Antibody Fv variants against a Flavobacteriaceae DUF952 protein

The target is a DUF952 domain-containing protein from Flavobacteriaceae, of which the sequence here may be one domain. Its site spans a helix, neighbouring strands and a loop, with polar residues bordering a hydrophobic surface.

Target sequence: MVLYEYMRLSDPQQWNELCNNGQIITHFASIDCKYSLYGLHKFIVEVELCITTDKIIGKKPFVETHAMEKYLGNFNIN

Starting Fv: VH: QITLKESGPTLVKPTQTLTLTCTFSGFDLSEPFEQVSWIRQPPGKALEWLALINGYEGKQNNPSLKSRLTVTKDTSKNQVVLTMTNMDPVDTATYYCARFNQASVRMYWGQGTLVTVSS VL: DIQMTQSPSSLSTSVGDRVTITCRASQGISNYLAWYQQKPGKAPKLLIYEATTLESGVASRFSGSGSGTDFTFTISSLQPEDVATYFCQQSFQNQWTFGQGTKLEIK

A model of the two together, with the target as the first chain:
């Protein structure tokens, strides 16, 4: 499955695909937010969590290496 | 508050099928990244992961036991059921269910139930 | 699957002593490692997740370090209530694997 096929899925189908076939890459936390990066097929999905409740706020799929640069700086990426 | 409790028989004869129910509260299995796992611990031995199920289509069994294990759910009752066929004395263990969220990576355990397999 | 090798298998030491337990993974698991405390007849209690993060309500004398394949769990000053078995667990793969455990006793 490629990114544009994933983006055409309904939101529940996107979560199903991510939960079943996603591979965790790293976690990231700052003062105001928490993020988790998942590898999925040939693209990445960024999942945002509420810092205080750990509830999922949303997700953003992408393939661009420029979008990754913010995670390689002074953030706590593992 | 997240809680889980295992229920089912505590004594099973060899060759019989074990059915265990996990009843939980404090989370909704249908939410993203929520999953329930079954884990066992033979007396004096290490923990062994058995299976998981999520609120979507995700199920995974330990490959060494795959043909013996079935996991099902009833999210309206907050229940997950483990079925394990052809029980043997070596399957004597404390059986736990546990909740894990793939995003927060936190795990909560039930109290466990000891299942003894003997004639 | 990913093998977790834990050392030592048992440890006997005095109240107030520093305790160190190690886990080694057979392949890289980044920071997807947890440390648990288990007392006889009880379910495991999560102490540390993501290799270094203390679970809410866990005493600050417990700590974890490491990433990749080599991980260390430390109790800075052993207390009587810390008598238990401690073990690590990887969550890098859905098929979880556990260290064999370290029985901690007070002499």
């Amino acid at each position: 499955m490629v990114l544009y096929e994933y983006m055409r899925l309904s939101d529940p189908q996107q979560w199903n695909e991510l939960c079943n076939n996603g591979q965790i890459i790293t976690h990231f936390a700052s003062i105001d937010c928490k993020y988790s990066l998942y590898g999925l097929h040939k693209f990445i999905v960024e999942v945002e969590l509420c810092i205080t409740t750990d509830k999922i706020i949303g997700k953003k799929p992408f393939v661009e290496t420029h979008a990754m640069e913010k995670y390689l700086g002074n953030f706590n990426i593992n | 508050q997240i809680t889980l409790k295992e229920s089912g028989p505590t004594l099973v004869k060899p060759t019989q099928t074990l059915t265990l129910t996990c009843t939980f509260s404090g989370f909704d299995l249908s939410e993203p990244f929520e999953q329930v796992s079954w884990i066992r611990q033979p007396p004096g031995k290490a923990l062994e992961w058995l299976a998981l199920i999520n609120g979507y289509e995700g199920k995974q069994n330990n490959p060494s036991l795959k043909s013996r294990l079935t996991v099902t759910k009833d999210t309206s009752k907050n229940q997950v059921v483990l079925t394990m066929t052809n029980m043997d004395p070596v399957d004597t263990a404390t059986y736990y269910c546990a909740r894990f969220n793939q995003a927060s990576v936190r795990m909560y355990w039930g109290q466990g139930t000891l299942v003894t397999v003997s004639s | 699957d990913i093998q977790m090798t834990q050392s030592p298998s048992s440890l006997s030491t005095s109240v107030g002593d520093r305790v160190t337990i190690t886990c080694r993974a057979s392949q890289g698991i980044s920071n997807y490692l947890a440390w648990y405390q288990q007392k006889p007849g009880k379910a495991p209690k999560l102490l540390i997740y993501e290799a270094t993060t203390l679970e809410s309500g866990v005493a600050s004398r417990f700590s974890g370090s490491g990433s990749g394949t080599d991980f260390t769990f430390t109790i800075s000053s052993l207390q009587p209530e810390d008598v238990a078995t401690y073990f690590c667990q990887q969550s890098f793969q859905n098929q979880w694997t556990f260290g064999q455990g370290t029985k901690l006793e007070i002499k």

All structures are computed, so every effect on binding is a prediction, not a measurement. Antibody residues carry H: or L: for the heavy or light chain, target residues have no prefix, and numbering is sequential along each chain. Each candidate is made from and compared with the baseline, the best design so far.

(1) H:Phe33Ser with H:Tyr56Leu is predicted to bind more weakly. In the baseline, H:Phe33 of CDR-H1 lies against Trp15, Leu18, Cys19, Tyr38, Val47 and Ile56, while H:Tyr56 of CDR-H2 covers Trp15, Asn16 and Cys19 on the helix. The candidate cannot be placed reliably. Losing both rings probably removes hydrophobic packing, but their shares are not separated.

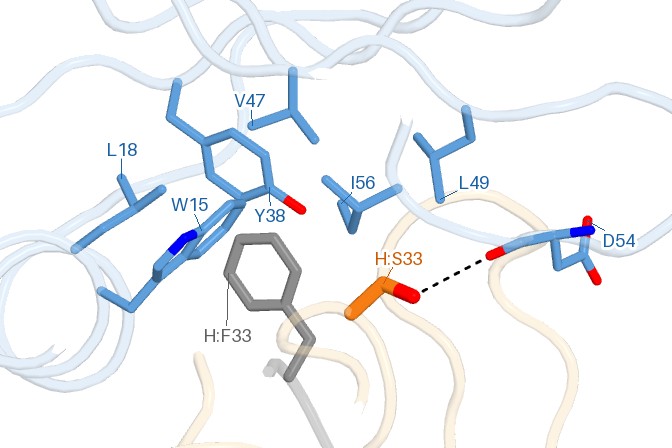
H:Phe33Ser, with the old side chain gray, the new one orange and target residues including Trp15, Leu18 and Tyr38 blue. The close-ups each come from a single predicted structure, whose polar contacts are dashed; the discussion ignores those that don't recur across predictions.

(2) With H:Gln102Val in CDR-H3, predicted binding is weaker. The glutamine hydrogen-bonds to the backbone of Cys19 and, through its own backbone, to Tyr38. Valine is shorter, branched and nonpolar, which may not suit this arrangement, although the model is too uncertain to show its contacts.

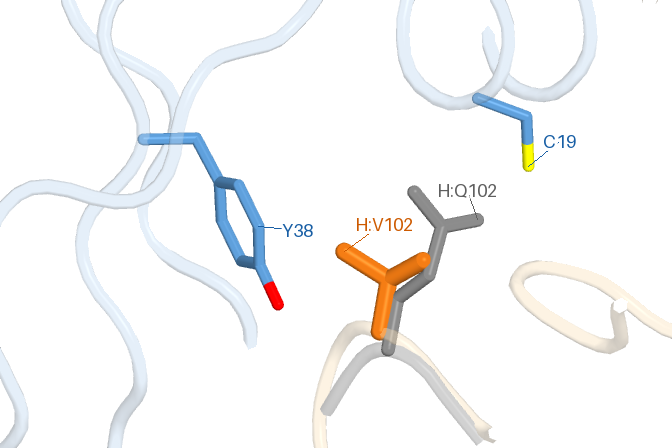
H:Gln102Val beside target Cys19 and Tyr38.

(3) H:Phe33Leu alone is also predicted to bind more weakly, and no dependable pose emerges. Leucine remains hydrophobic, so the surface between Trp15, Tyr38 and Ile56 appears to need the size or flat shape of the ring as well.

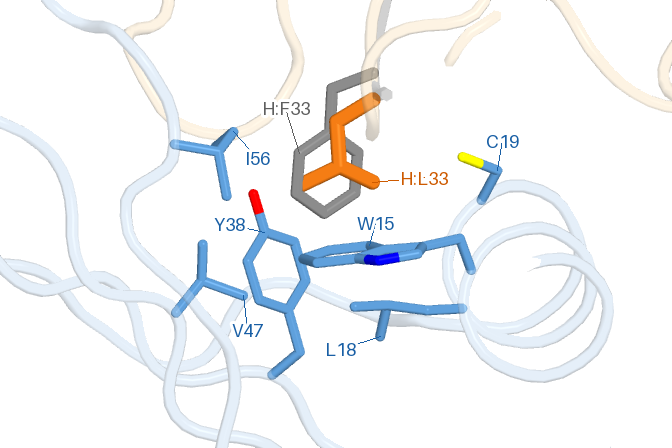
H:Phe33Leu among target Trp15, Leu18, Tyr38 and Ile56.

(4) H:Ala103Pro in CDR-H3 is predicted to bind much more tightly and becomes the baseline. Alanine contacts only Leu49, whereas proline meets Tyr38, Val47, Leu49 and Ile56 and makes a backbone hydrogen bond to Ser36. Its ring plausibly fills hydrophobic space while stiffening the loop. H:Gln102 trades its earlier hydrogen bonds for a side-chain bond to Tyr38 and packing against Ile24. H:Glu57 gains a hydrogen bond to Asn16, and H:Phe33 loses contact with Val47.

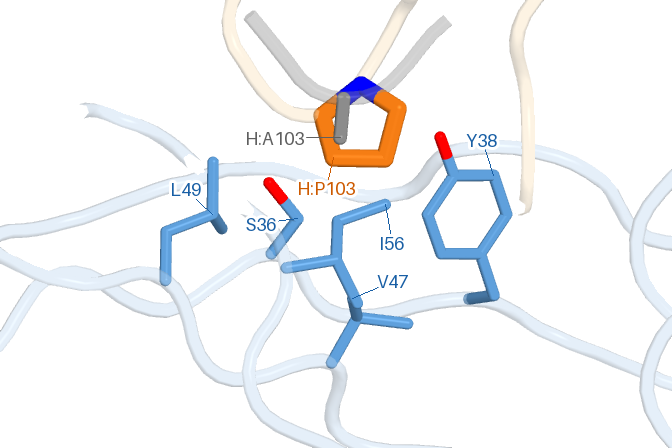
H:Ala103Pro with target Ser36, Tyr38, Val47, Leu49 and Ile56.

(5) The CDR-L3 change L:Phe92Val weakens predicted binding. Phenylalanine rests against Gln23 and Ile24, but valine only grazes Ile24, suggesting that it is too short to cover this strand. The hydrogen bond from H:Glu57 to Asn16 is also lost.

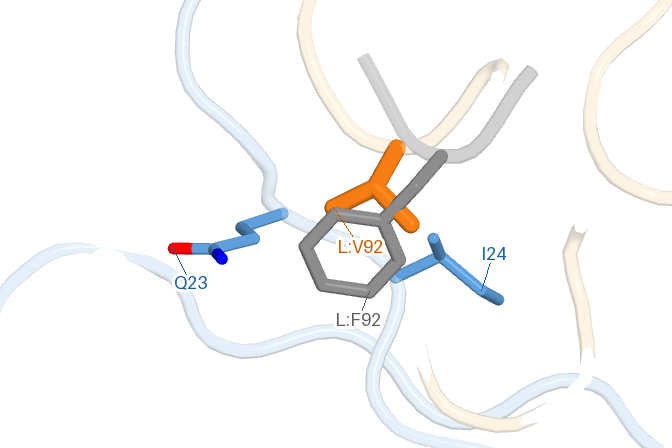
L:Phe92Val beside target Gln23 and Ile24.

(6) Combining H:Gly58Leu with L:Tyr32Val leaves predicted binding about the same, and neither is kept. In CDR-H2, leucine turns a marginal contact with Asn20 into packing and a backbone hydrogen bond. In CDR-L1, valine still meets Ile24 and His27 but lacks the tyrosine's hydrogen bond to His27. Elsewhere, L:Ser30 gains bonds to Ile25 and Thr26, while H:Glu57 loses some contact with Asn16 and L:Phe92 leaves Gln23. The gains and losses may cancel.

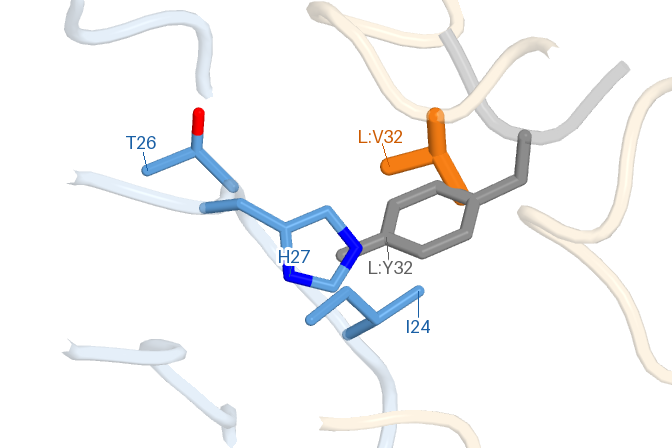
L:Tyr32Val with target Ile24, Thr26 and His27.

(7) The CDR-H3 pair H:Ser104Gly and H:Arg106Ile is predicted to bind much more weakly. The serine only brushes Leu49 and Asp54, and the arginine forms a salt bridge with Asp54. Glycine may loosen the loop, and isoleucine removes a positive charge near an acidic residue. Without a trustworthy pose, the cause remains open.

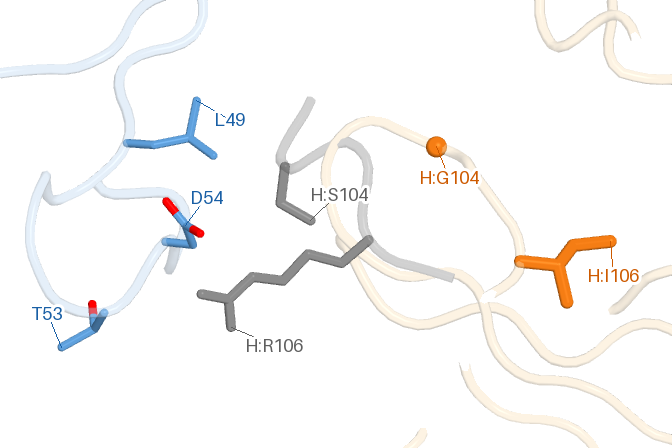
H:Ser104Gly and H:Arg106Ile laid onto the baseline pose, near target Leu49, Thr53 and Asp54.

(8) Weaker binding is predicted for H:Gly58Ser. Serine gains a hydrogen bond to Asn20, which glycine scarcely reaches, but H:Asn54 loses its own bond to Asn20 and H:Glu57 loses its bonds to Asn16. The new bond seems to come at the expense of an existing polar network. Bulk alone is an unlikely cause, since candidate 6 accommodates leucine here.

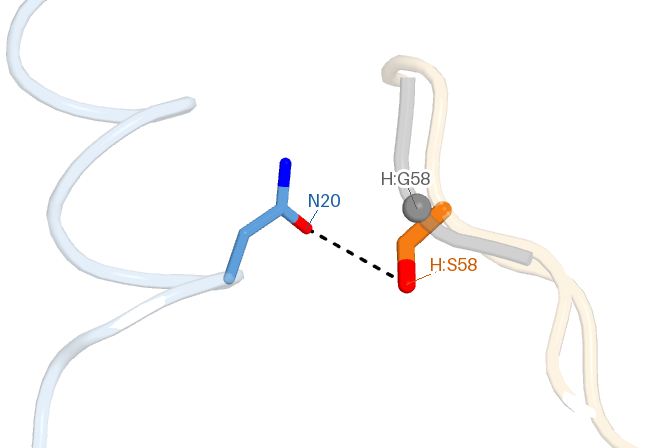
H:Gly58Ser beside target Asn20.

(9) H:Phe33Val together with L:Ser30Gly is predicted to bind much more weakly. The candidate's placement is uncertain. In the baseline, L:Ser30 of CDR-L1 merely skims Ile25 and Thr26, while H:Phe33 bridges the helix, Tyr38 and Ile56. The missing ring is the likelier cause, though neither change is isolated.

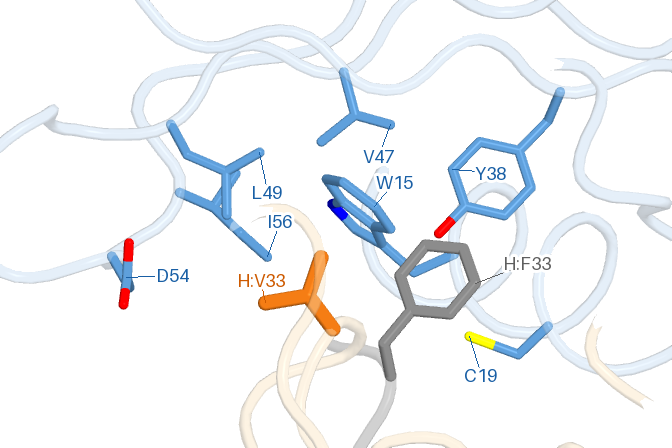
H:Phe33Val among target Trp15, Cys19, Tyr38 and Ile56.

(10) H:Glu57Tyr in CDR-H2 sharply reduces predicted binding. Glutamate lies against Asn16 and hydrogen-bonds to it through both side chain and backbone, whereas tyrosine finds no consistent target contact. The asparagine amide appears better matched by a flexible hydrogen-bond acceptor than by a bulky ring.

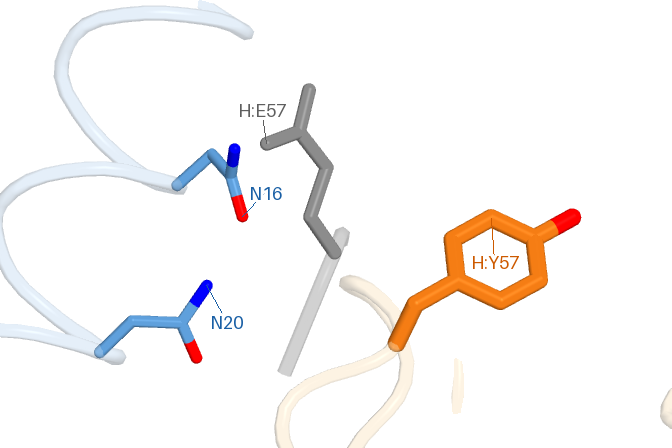
H:Glu57Tyr with target Asn16 and Asn20.

(11) The H:Tyr56Gly candidate is predicted to bind much more weakly. Packing against Trp15, Asn16 and Cys19 shrinks to a faint contact with Asn16, and neighbouring H:Glu57 loses its hold on that residue. The ring probably both covers the helix and positions the rest of CDR-H2.

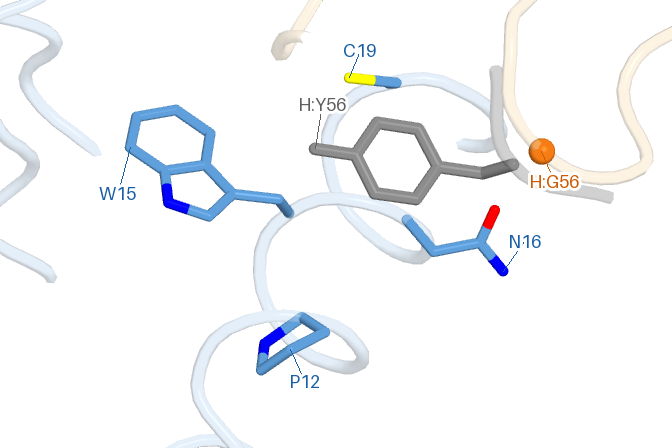
H:Tyr56Gly with target Pro12, Trp15, Asn16 and Cys19.

(12) L:Tyr32Phe is predicted to bind more tightly and is carried forward. Removing the hydroxyl gives up the hydrogen bond to His27, but the ring stays against Ile24 and His27 and now reaches Ile25. H:Val105 also comes against His27. Close packing along this strand seems to be worth more than the polar bond.

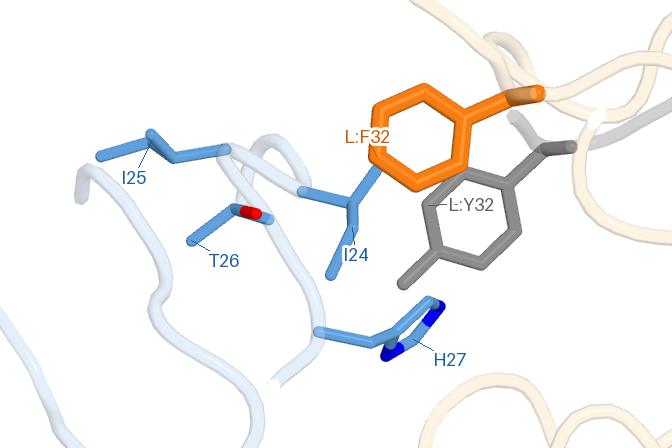
L:Tyr32Phe along target Ile24, Ile25, Thr26 and His27.

(13) For H:Phe33Ile, predicted binding is much weaker. Isoleucine retains Ile56 but loses Trp15, Leu18, Cys19 and Tyr38, and CDR-H2 gives up contacts with Asn16, Cys19 and Asn20. As with leucine, an aliphatic side chain apparently cannot span the surface from helix to strands.

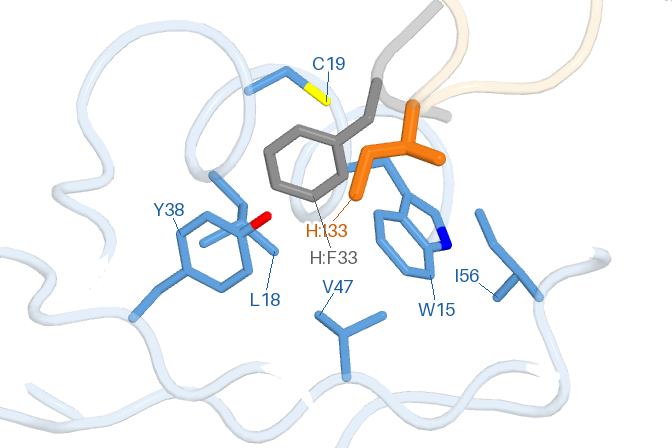
H:Phe33Ile among target Trp15, Leu18, Tyr38 and Ile56.

(14) H:Arg106Lys is predicted to bind about as tightly as the baseline, which keeps arginine. The salt bridge to Asp54 disappears, and lysine makes no stable contact in its place. The bridge itself thus appears dispensable and is unlikely to explain candidate 7 alone, although a positive charge may still help.

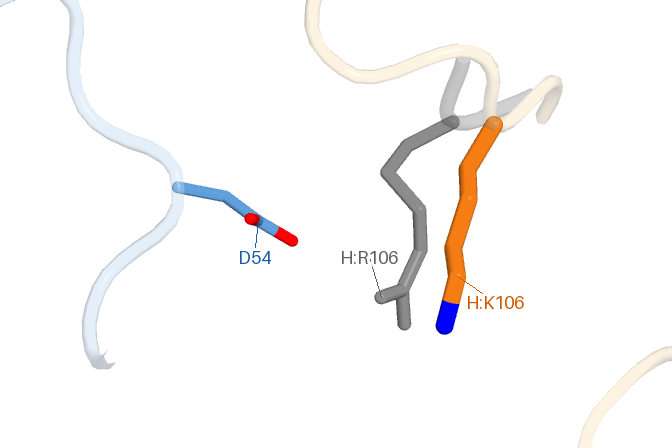
H:Arg106Lys near target Asp54.

(15) H:Tyr56Phe makes little difference to predicted binding and is not adopted. Phenylalanine covers Trp15, Asn16 and Cys19 just as tyrosine does. Read alongside candidate 11, this suggests that the ring matters and the hydroxyl adds little.

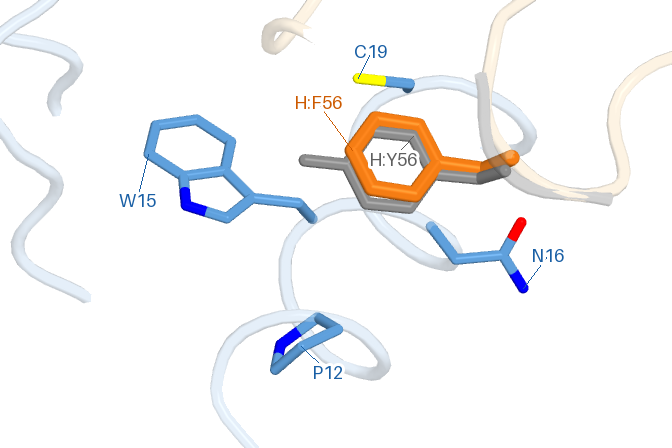
H:Tyr56Phe with target Pro12, Trp15, Asn16 and Cys19.

(16) With H:Gln102Tyr, the Fv is predicted to bind much more weakly. Tyrosine preserves packing against Ile24 and Tyr38 but exchanges the hydrogen bond to Tyr38 for a backbone bond to His27. H:Pro103 loses Tyr38, and H:Glu57 loses part of its contact with Asn16. The larger side chain may shift neighbouring loops, though the local contacts hardly explain so large an effect.

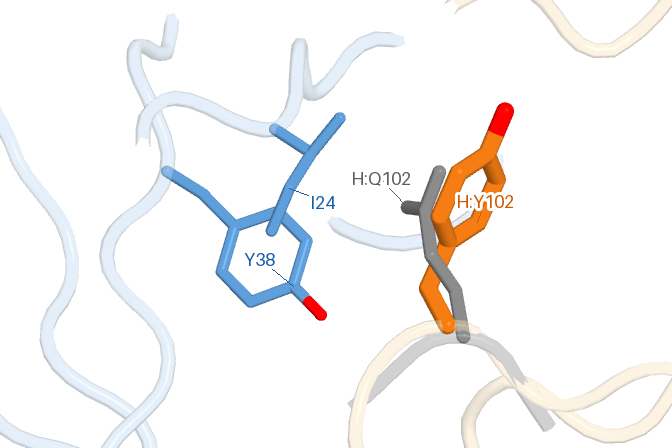
H:Gln102Tyr beside target Ile24 and Tyr38.

(17) A large loss of predicted binding follows H:Pro103Ile. Isoleucine keeps Leu49 and Ile56 but not Tyr38 or Val47, and its backbone bonds to His27 instead of Ser36. H:Gln102 also loses its Ile24 packing and its bond to Tyr38. Since both alanine and isoleucine fare worse, proline's constraint on the backbone probably matters beyond hydrophobicity.

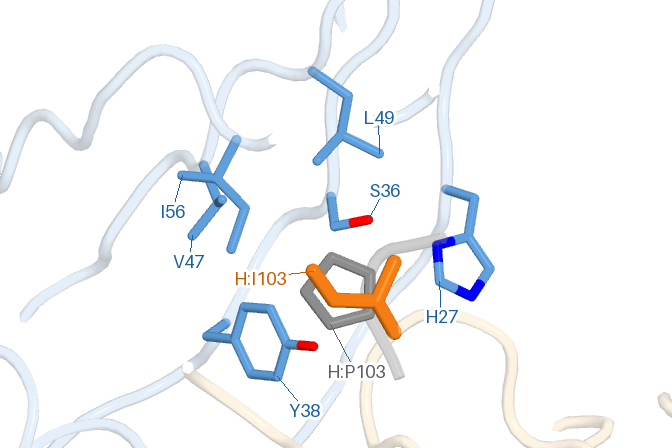
H:Pro103Ile with target His27, Ser36, Tyr38 and Leu49.

(18) H:Asn101Phe with H:Val105Ser, both in CDR-H3, is predicted to bind more tightly, and both are kept. Phenylalanine packs against Ile56, which asparagine hardly reaches, while serine retains little of the valine's contact with His27. The backbones of H:Gln102 and H:Pro103 now hydrogen-bond to His27, although the former loses its bond to Tyr38 and the latter its packing against Tyr38 and Val47. Covering Ile56 and resettling the loop may both contribute, so neither change can be credited alone.

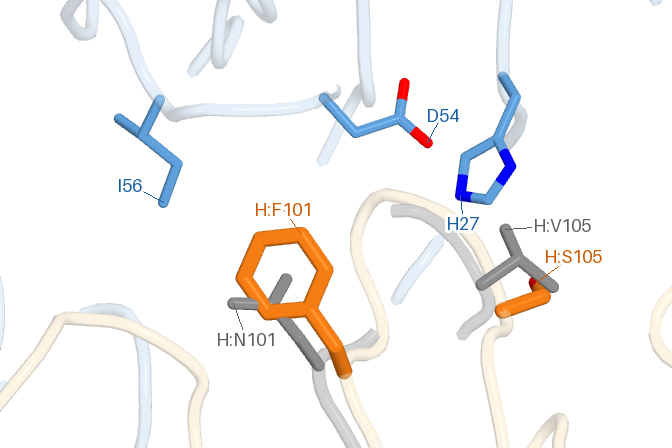
H:Asn101Phe and H:Val105Ser with target His27, Asp54 and Ile56.

Candidate 18 is the best design overall and is predicted to bind much more tightly than the start, with a confidently modelled interface. It carries H:Asn101Phe, H:Ala103Pro, H:Val105Ser and L:Tyr32Phe.

Final Fv: VH: QITLKESGPTLVKPTQTLTLTCTFSGFDLSEPFEQVSWIRQPPGKALEWLALINGYEGKQNNPSLKSRLTVTKDTSKNQVVLTMTNMDPVDTATYYCARFFQPSSRMYWGQGTLVTVSS VL: DIQMTQSPSSLSTSVGDRVTITCRASQGISNFLAWYQQKPGKAPKLLIYEATTLESGVASRFSGSGSGTDFTFTISSLQPEDVATYFCQQSFQNQWTFGQGTKLEIK

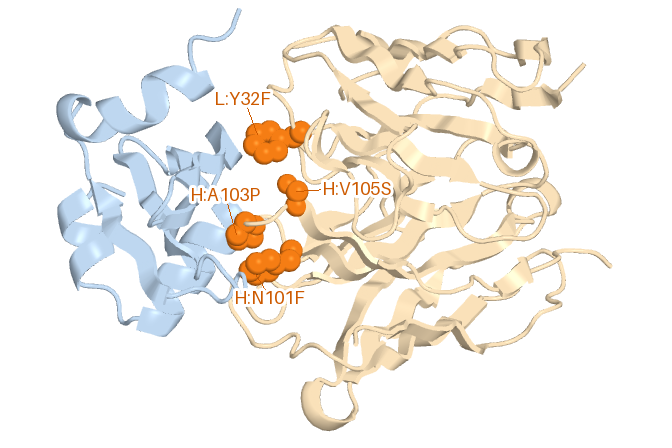
The final complex, with the target pale blue, the binder pale orange and side chains that differ from the start as orange spheres.

The predictions favor aromatic coverage of this site. H:Phe33 spans Trp15, Leu18, Cys19, Tyr38 and Ile56, and either tyrosine or phenylalanine at H:56 covers the helix. L:Phe32 and L:Phe92 suit the strand from Gln23 to His27. In CDR-H3, the preferred arrangement is proline at H:103 against Leu49 with glutamine at H:102, accompanied by the pair H:Phe101 and H:Ser105. Polar side chains are favored at the helix's asparagines, with H:Glu57 on Asn16 and H:Asn54 on Asn20, while H:106 accepts arginine or lysine.

The predictions argue against smaller, nonaromatic residues at H:33, H:56 and L:92, tyrosine at H:57, valine or tyrosine at H:102, and replacing H:Pro103. They also disfavor glycine at H:104 combined with isoleucine at H:106, and serine at H:58, where a new hydrogen bond displaces existing ones.